Reading a nanobody interface on a HicB-like antitoxin

The starting design is a nanobody that lies mainly along an acid-rich helix of its target, a bacterial HicB-like antitoxin domain-containing protein. Residues are numbered sequentially along each chain, not by an antibody scheme.

Target: MKKYAIVVERAERNYAAYVPDLPGCVATGVTVEETERHLREAIELHIEGMREDGLEVPDPSSIVDYLEIAGGLL

Starting nanobody: QVQLVETGGGLVQTGGSLRLSCKASGRTRGIAAMGWFRQAPGKERDFVAKIYSRYGDTTYADSVKGRFTISRDNASNMVYLLMNNLKPEDTAVYYCAAEVYDYLATPPEPYTYYWGQGTQVTVSS

This is the structural model for those sequences.
């Protein structure tokens, strides 16, 4: 089992998410939970498509983290 | 390329039921979801129902919730729309659609849609 980092972005009416290590792999949903379910499906289909074409699937290599920035420095 | 063939349309009285079927063939490996749209005369094609292939989540238009049920058989690449308690306003050509994921597609979205030829549903008074 491999763990791909994901990023979920709030949009005006929904959410969108992408996978830094799988360029072009995106999904949307009405909630964060729904978006993550749709993105899981997209990841699986993305990997299956690459493998069926004989391509090497990029390994997970990204780490997503949070840095606290003091308000006075902004 | 994905080919979609609908069956099960016909004439039915108000309050009746029909079950539509859609068979997907061709390069079906990338199908993320399948669903149904309908187009009444003089109107735009409207969403009816959708089922995601891998985990089975379903979505329905408000006008059909509680009356229509979408289901699938992954082994046969079949999707069904069971339509109960049909009303004259359900009269339309019903189209099967497949949402196909393509990892080569560029943003904003890696999906392409394929459509069947449609099957007529007529609900009489």
């Amino acid at each position: 089992m491999k763990k791909y980092a994901i990023v979920v972005e709030r949009a005006e009416r929904n959410y969108a998410a992408y996978v830094p290590d799988l360029p072009g792999c995106v999904a949307t949903g009405v909630t964060v939970e729904e978006t993550e379910r749709h993105l899981r499906e997209a990841i699986e289909l993305h990997i299956e498509g690459m493998r069926e074409d004989g391509l090497e699937v990029p390994d997970p290599s990204s780490i997503v983290d949070y840095l606290e920035i003091a308000g006075g420095l902004l | 390329q994905v080919q979609l063939v609908e069956t099960g349309g016909g004439l039915v009285q108000t309050g009746g039921s029909l079950r539509l079927s859609c068979k997907a063939s061709g390069r079906t490996r990338g199908i993320a979801a399948m669903g149904w749209f309908r187009q009444a005369p003089g109107k735009e094609r409207d969403f009816v129902a959708k089922i995601y292939s891998r985990y089975g989540d379903t979505t329905y238009a408000d006008s059909v919730k509680g009356r229509f049920t979408i289901s699938r058989d992954n082994a046969s690449n079949m999707v069904y729309l069971l339509m109960n308690n049909l009303k004259p306003e359900d009269t339309a050509v019903y189209y099967c659609a497949a949402e196909v994921y393509d990892y080569l597609a560029t943003p904003p979205e890696p999906y392409t849609y394929y459509w069947g030829q449609g099957t007529q549903v007529t609900v009489s008074s």

In the nanobody's CDR2 loop, Y52, R54, Y55 and D57 meet the target between R37 and E48. From CDR3, Y101 and Y103 cover the stretch from target A42 to L55, and P110 rests on target V26. R29 in CDR1 forms a salt bridge with target E52.

All structures and outcomes here come from computation, not from experiment. Each variant is compared with the parent sequence, the best design up to that point.

Q: What does Y111I do in CDR3?

A: Predicted binding is about the same. The tyrosine only grazes target V26 and A42, and isoleucine makes no lasting contact, so there seems to be little to lose here in this parent.

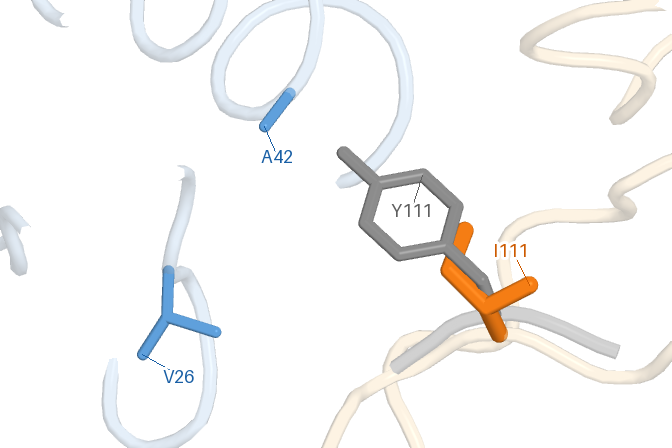
Y111I near target V26 and A42, with the old side chain gray, the new one orange and target residues blue. Dashes in these pictures mark polar contacts in a single prediction; only those that persist from model to model count as bonds in the text.

Q: How does Y55E+Y101S fare?

A: Predicted affinity is lower, and the variant cannot be placed reliably on the target. In the parent, Y55 lies against target R40, E41 and E44, while Y101 covers target A42, L45 and H46 and hydrogen-bonds to H46. Glutamate brings negative charge to an acidic patch, and serine gives up a ring's worth of surface. Either could be responsible.

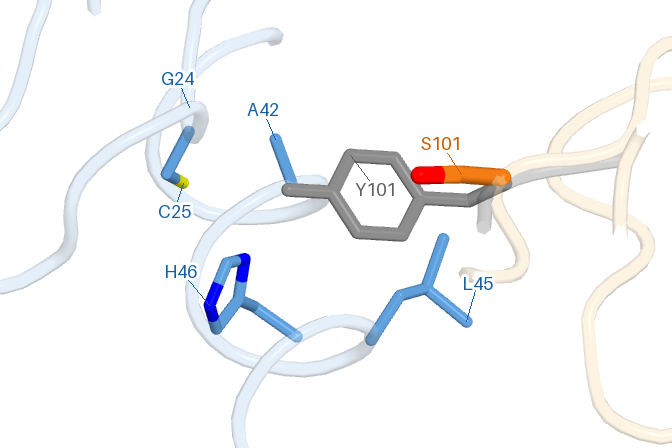
Y101S with target A42, L45 and H46, the variant laid onto the earlier design's pose.

Q: What happens with Y55S+P110N?

A: Predicted affinity holds level. Serine loses the tyrosine's contacts with target R40 and E44, but keeps the backbone hydrogen bond to target E41 and adds another to that residue. N110 trades proline's contact with target V26 for a hydrogen bond to the backbone of target G24. The ring at position 55 appears dispensable, at least in this pairing.

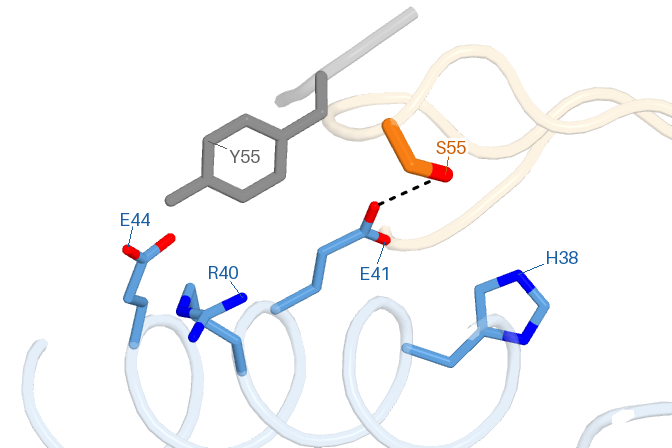
Y55S beside target R40, E41 and E44.

Q: What comes of R54W+Y103N?

A: The variant has weaker predicted binding, with no dependable placement. Tryptophan is bulky and cannot make R54's salt bridges to target E44 and E48. Asparagine is too short to span target H46, G49, M50, D53 and L55 as Y103 does. Their separate effects are unknown.

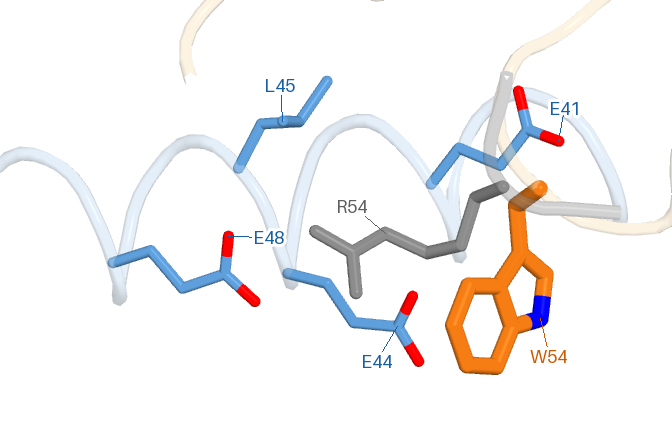
R54W near target E41, E44 and E48, the variant laid onto the earlier design's pose.

Q: And Y103G by itself?

A: Predicted binding is weaker, and the docking is again uncertain. Glycine removes both the ring that lies over target G49, M50 and L55 and the hydroxyl suited to bonding with target D53. Since nothing else changes, Y103 looks like an anchor, though glycine may also loosen the loop.

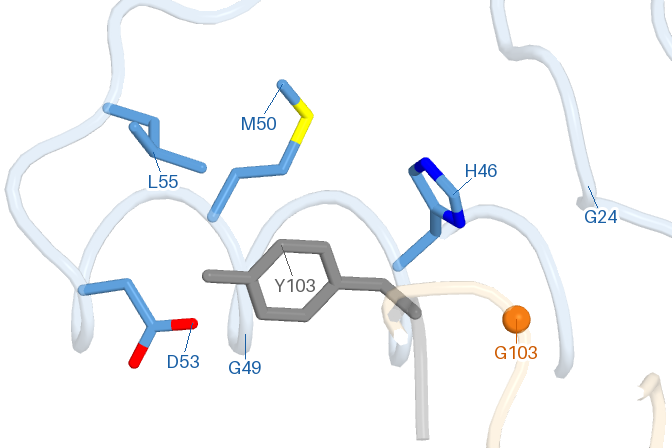
Y103G with target H46, G49, M50, D53 and L55.

Q: What does L104R do in CDR3?

A: Predicted affinity is higher, and this becomes the parent sequence. Leucine has no lasting target contact, and arginine only brushes target D53. A positive charge near this acidic end of the helix plausibly helps, though so light a touch hardly explains the gain. Elsewhere, binder Y111 settles onto target V26, R54 reaches target L45, and D57 hydrogen-bonds to target H38.

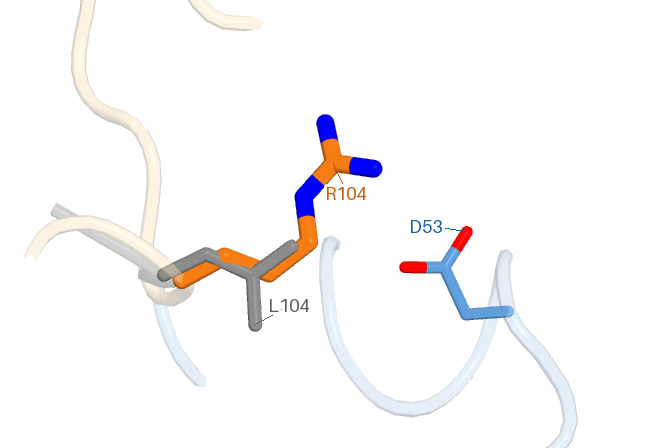
L104R next to target D53.

Q: With R104 in place, how does E109A+Y111L compare?

A: Its predicted affinity is lower. Y111 now rests on target V26 and hydrogen-bonds to its backbone, and leucine does neither. A109 just skims target V26, where glutamate had no regular contact. The tyrosine may matter more now that it is engaged, which would fit the earlier tolerance of isoleucine, but E109A could contribute too.

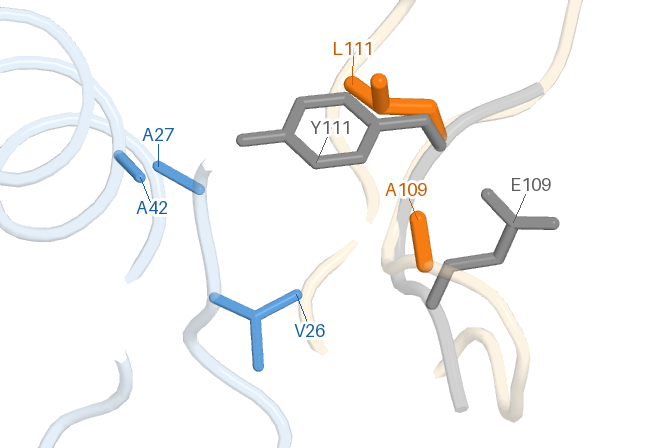
E109A+Y111L near target V26, A27 and A42.

Q: What is the effect of D57E in CDR2?

A: Predicted binding is essentially unchanged, so the parent stays. The longer acid keeps the salt bridge to target R37 and the hydrogen bond to target H38, but comes close to the like charge of target E34. Binder R104 gains a salt bridge to target D53 while Y111 loses its snug fit on target V26, so gains and losses may cancel.

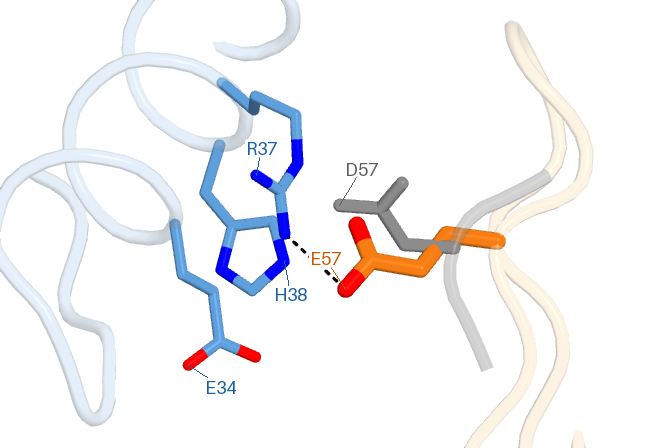
D57E among target E34, R37 and H38.

Q: What about A32L+D57E?

A: Predicted binding is stronger, and both substitutions are carried forward. In CDR1, alanine scarcely reaches target E41 and L45, whereas leucine sits firmly against both. E57 still pairs with target R37 and lies near target E34, now without the bond to H38. Because D57E alone makes little difference, the likely source of the gain is leucine filling a gap with nonpolar surface.

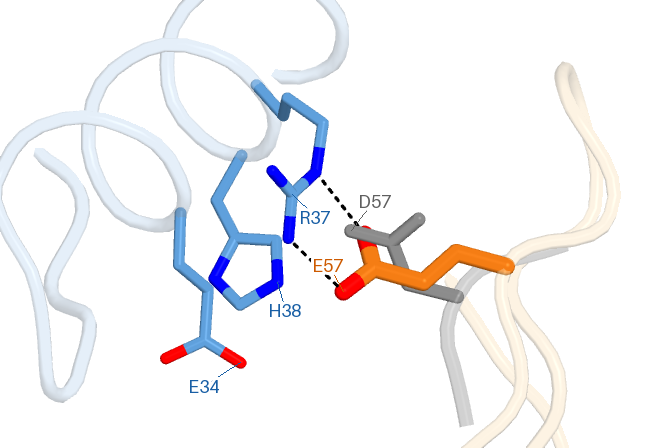
D57E, from A32L+D57E, with target E34, R37 and H38.

Q: How does R54H fare in CDR2?

A: Predicted affinity is much higher, and H54 joins the parent sequence. Histidine gives up arginine's salt bridges to target E44 and E48, but lies against E44 and makes a backbone hydrogen bond to target E41. Binder L32 now also reaches target H38 and A42, K50 forms a salt bridge with target E34, and E57 loses both its closeness to E34 and its salt bridge to target R37. The shorter side chain may let the whole face seat better, outweighing the lost charge pairs.

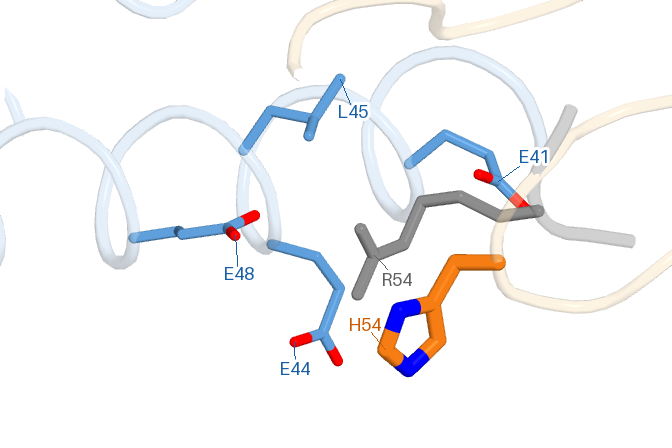
R54H beside target E41, E44, L45 and E48.

Q: What happens with E57D on this parent?

A: Predicted binding is far weaker. Glutamate simply leans on target R37. Aspartate forms a salt bridge with it and hydrogen-bonds to target H38, but presses against negatively charged target E34. The nanobody shifts, L32 loses target H38 and A42, and R29 loses its salt bridge to target E52. The two acids perform alike in an earlier parent, so this preference probably depends on the seating reached with L32 and H54.

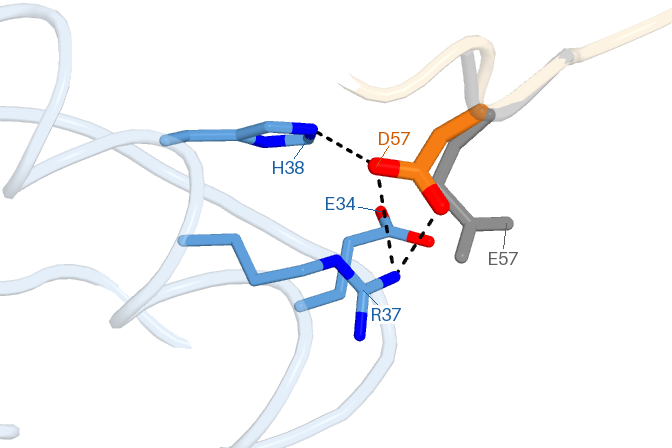
E57D with target E34, R37 and H38, the old binder laid onto the new pose.

Q: Where does H54R+T106P lead?

A: To much lower predicted affinity. Arginine regains its salt bridges to target E44 and E48, but binder L32 withdraws from target H38 and A42, and K50 parts from target E34. Proline loses threonine's faint touch on target G24. The pattern mirrors R54H, which points to position 54, although a cost from proline cannot be excluded.

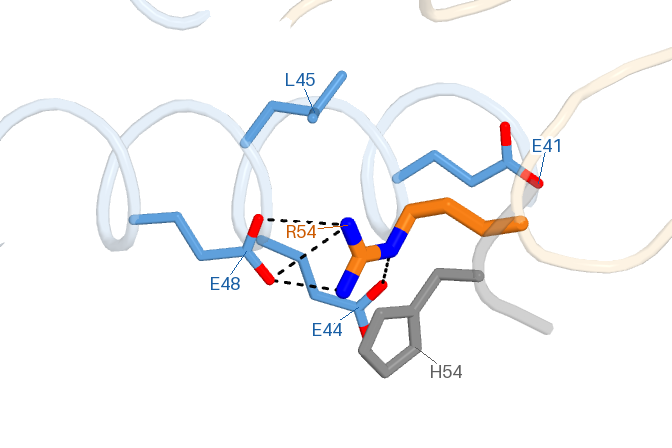
H54R near target E41, E44, L45 and E48.

Q: What does V100I+P110N do in CDR3?

A: It leaves predicted binding about where it is. Neither valine nor isoleucine at position 100 holds a contact with the target. N110 again swaps target V26 for the backbone of target G24, and binder P107 comes to rest on both, perhaps making up for the missing proline.

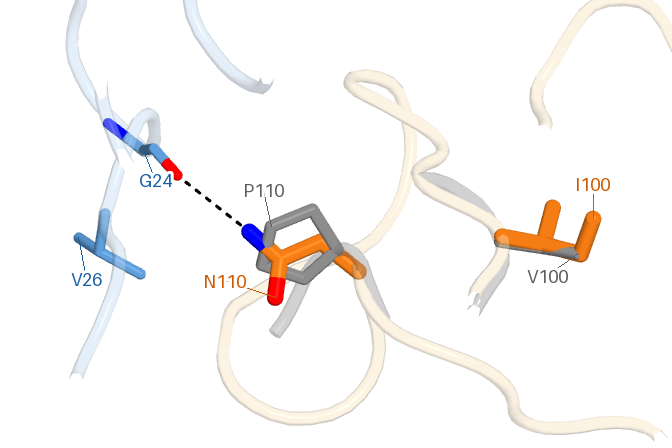
V100I+P110N with target G24 and V26.

Q: How does G56L+Y101H compare?

A: Predicted affinity is far lower, and no trustworthy arrangement of the complex emerges. G56 lightly touches target E41, and leucine could crowd that spot or strain CDR2. Histidine is smaller and more polar than Y101, so it may cover target A42, L45 and H46 less well. Both variants that replace Y101 lose ground, but each carries a second substitution.

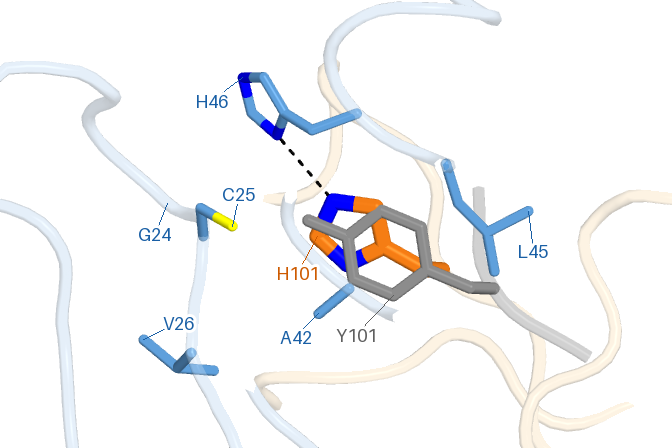
Y101H with target A42, L45 and H46.

Q: What follows from L32K+Y111Q?

A: Much weaker predicted binding, with the nanobody's position left in doubt. Lysine puts a charge where leucine nestles among target H38, E41, A42 and L45. Glutamine removes the ring that lies on target V26 and H38 and bonds to the V26 backbone. Both plausibly cost nonpolar contact, and their shares cannot be separated.

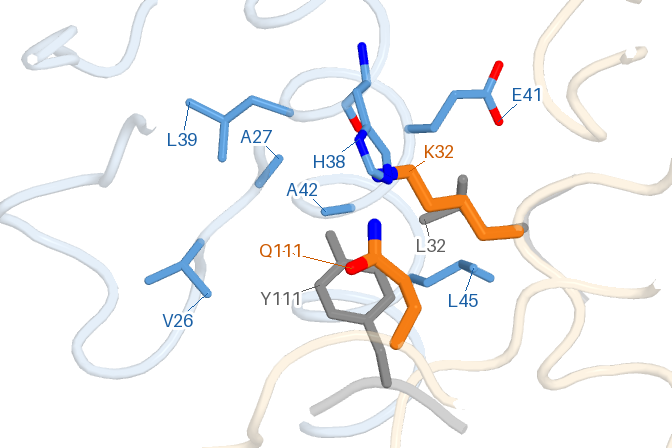
L32K+Y111Q near target V26, H38, A42 and L45, the variant laid onto the earlier design's pose.

Q: What does P110N do alone?

A: Predicted affinity shows no clear change. Asparagine leaves target V26 and hydrogen-bonds to the backbone of target G24, while binder P107 moves against both. This edge of the interface seems to accept either arrangement.

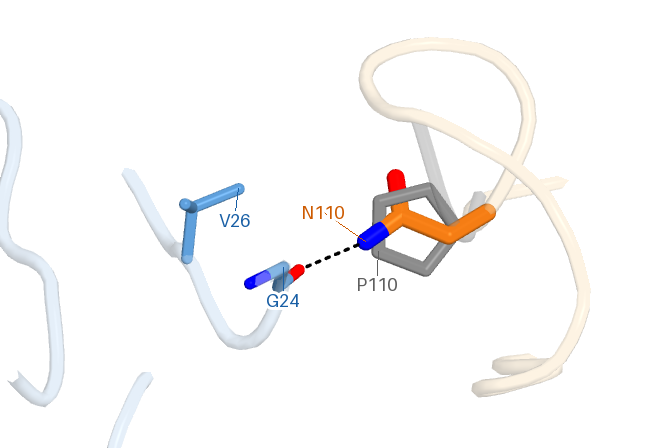
P110N beside target G24 and V26.

The best design overall is A32L+R54H+D57E+L104R, with a confidently modelled interface and far stronger predicted binding than the start.

Final nanobody: QVQLVETGGGLVQTGGSLRLSCKASGRTRGILAMGWFRQAPGKERDFVAKIYSHYGETTYADSVKGRFTISRDNASNMVYLLMNNLKPEDTAVYYCAAEVYDYRATPPEPYTYYWGQGTQVTVSS

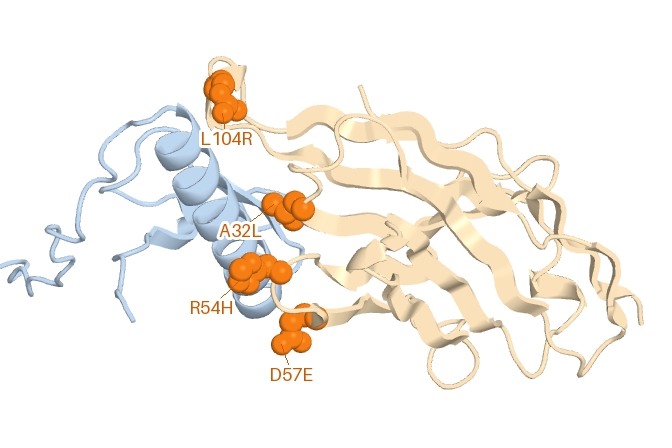
The whole final complex, with the target pale blue, the binder pale orange and side chains that differ from the start as orange spheres.

Against this target, the predictions favor a nonpolar and aromatic core along the helix. Binder Y103 over target H46 to L55 is the best-supported anchor. Leucine suits position 32, facing target H38, E41, A42 and L45. Tyrosines at 101, against target A42, L45 and H46, and at 111, against target V26, also look worth keeping, though that evidence comes from paired substitutions.

Around this core, the predictions favor compact histidine over arginine at 54, glutamate over aspartate at 57 once L32 and H54 are present, and arginine at 104, which in the final model forms salt bridges with target E52 and D53. Binder position 110 takes proline or asparagine, and 55 and 100 show some latitude.

They disfavor stripping the aromatic side chains, crowding an acid against target E34 and, less certainly, putting a charge at binder position 32. Even on this acidic helix, an extra salt bridge appears to be a poor trade if it unseats the core.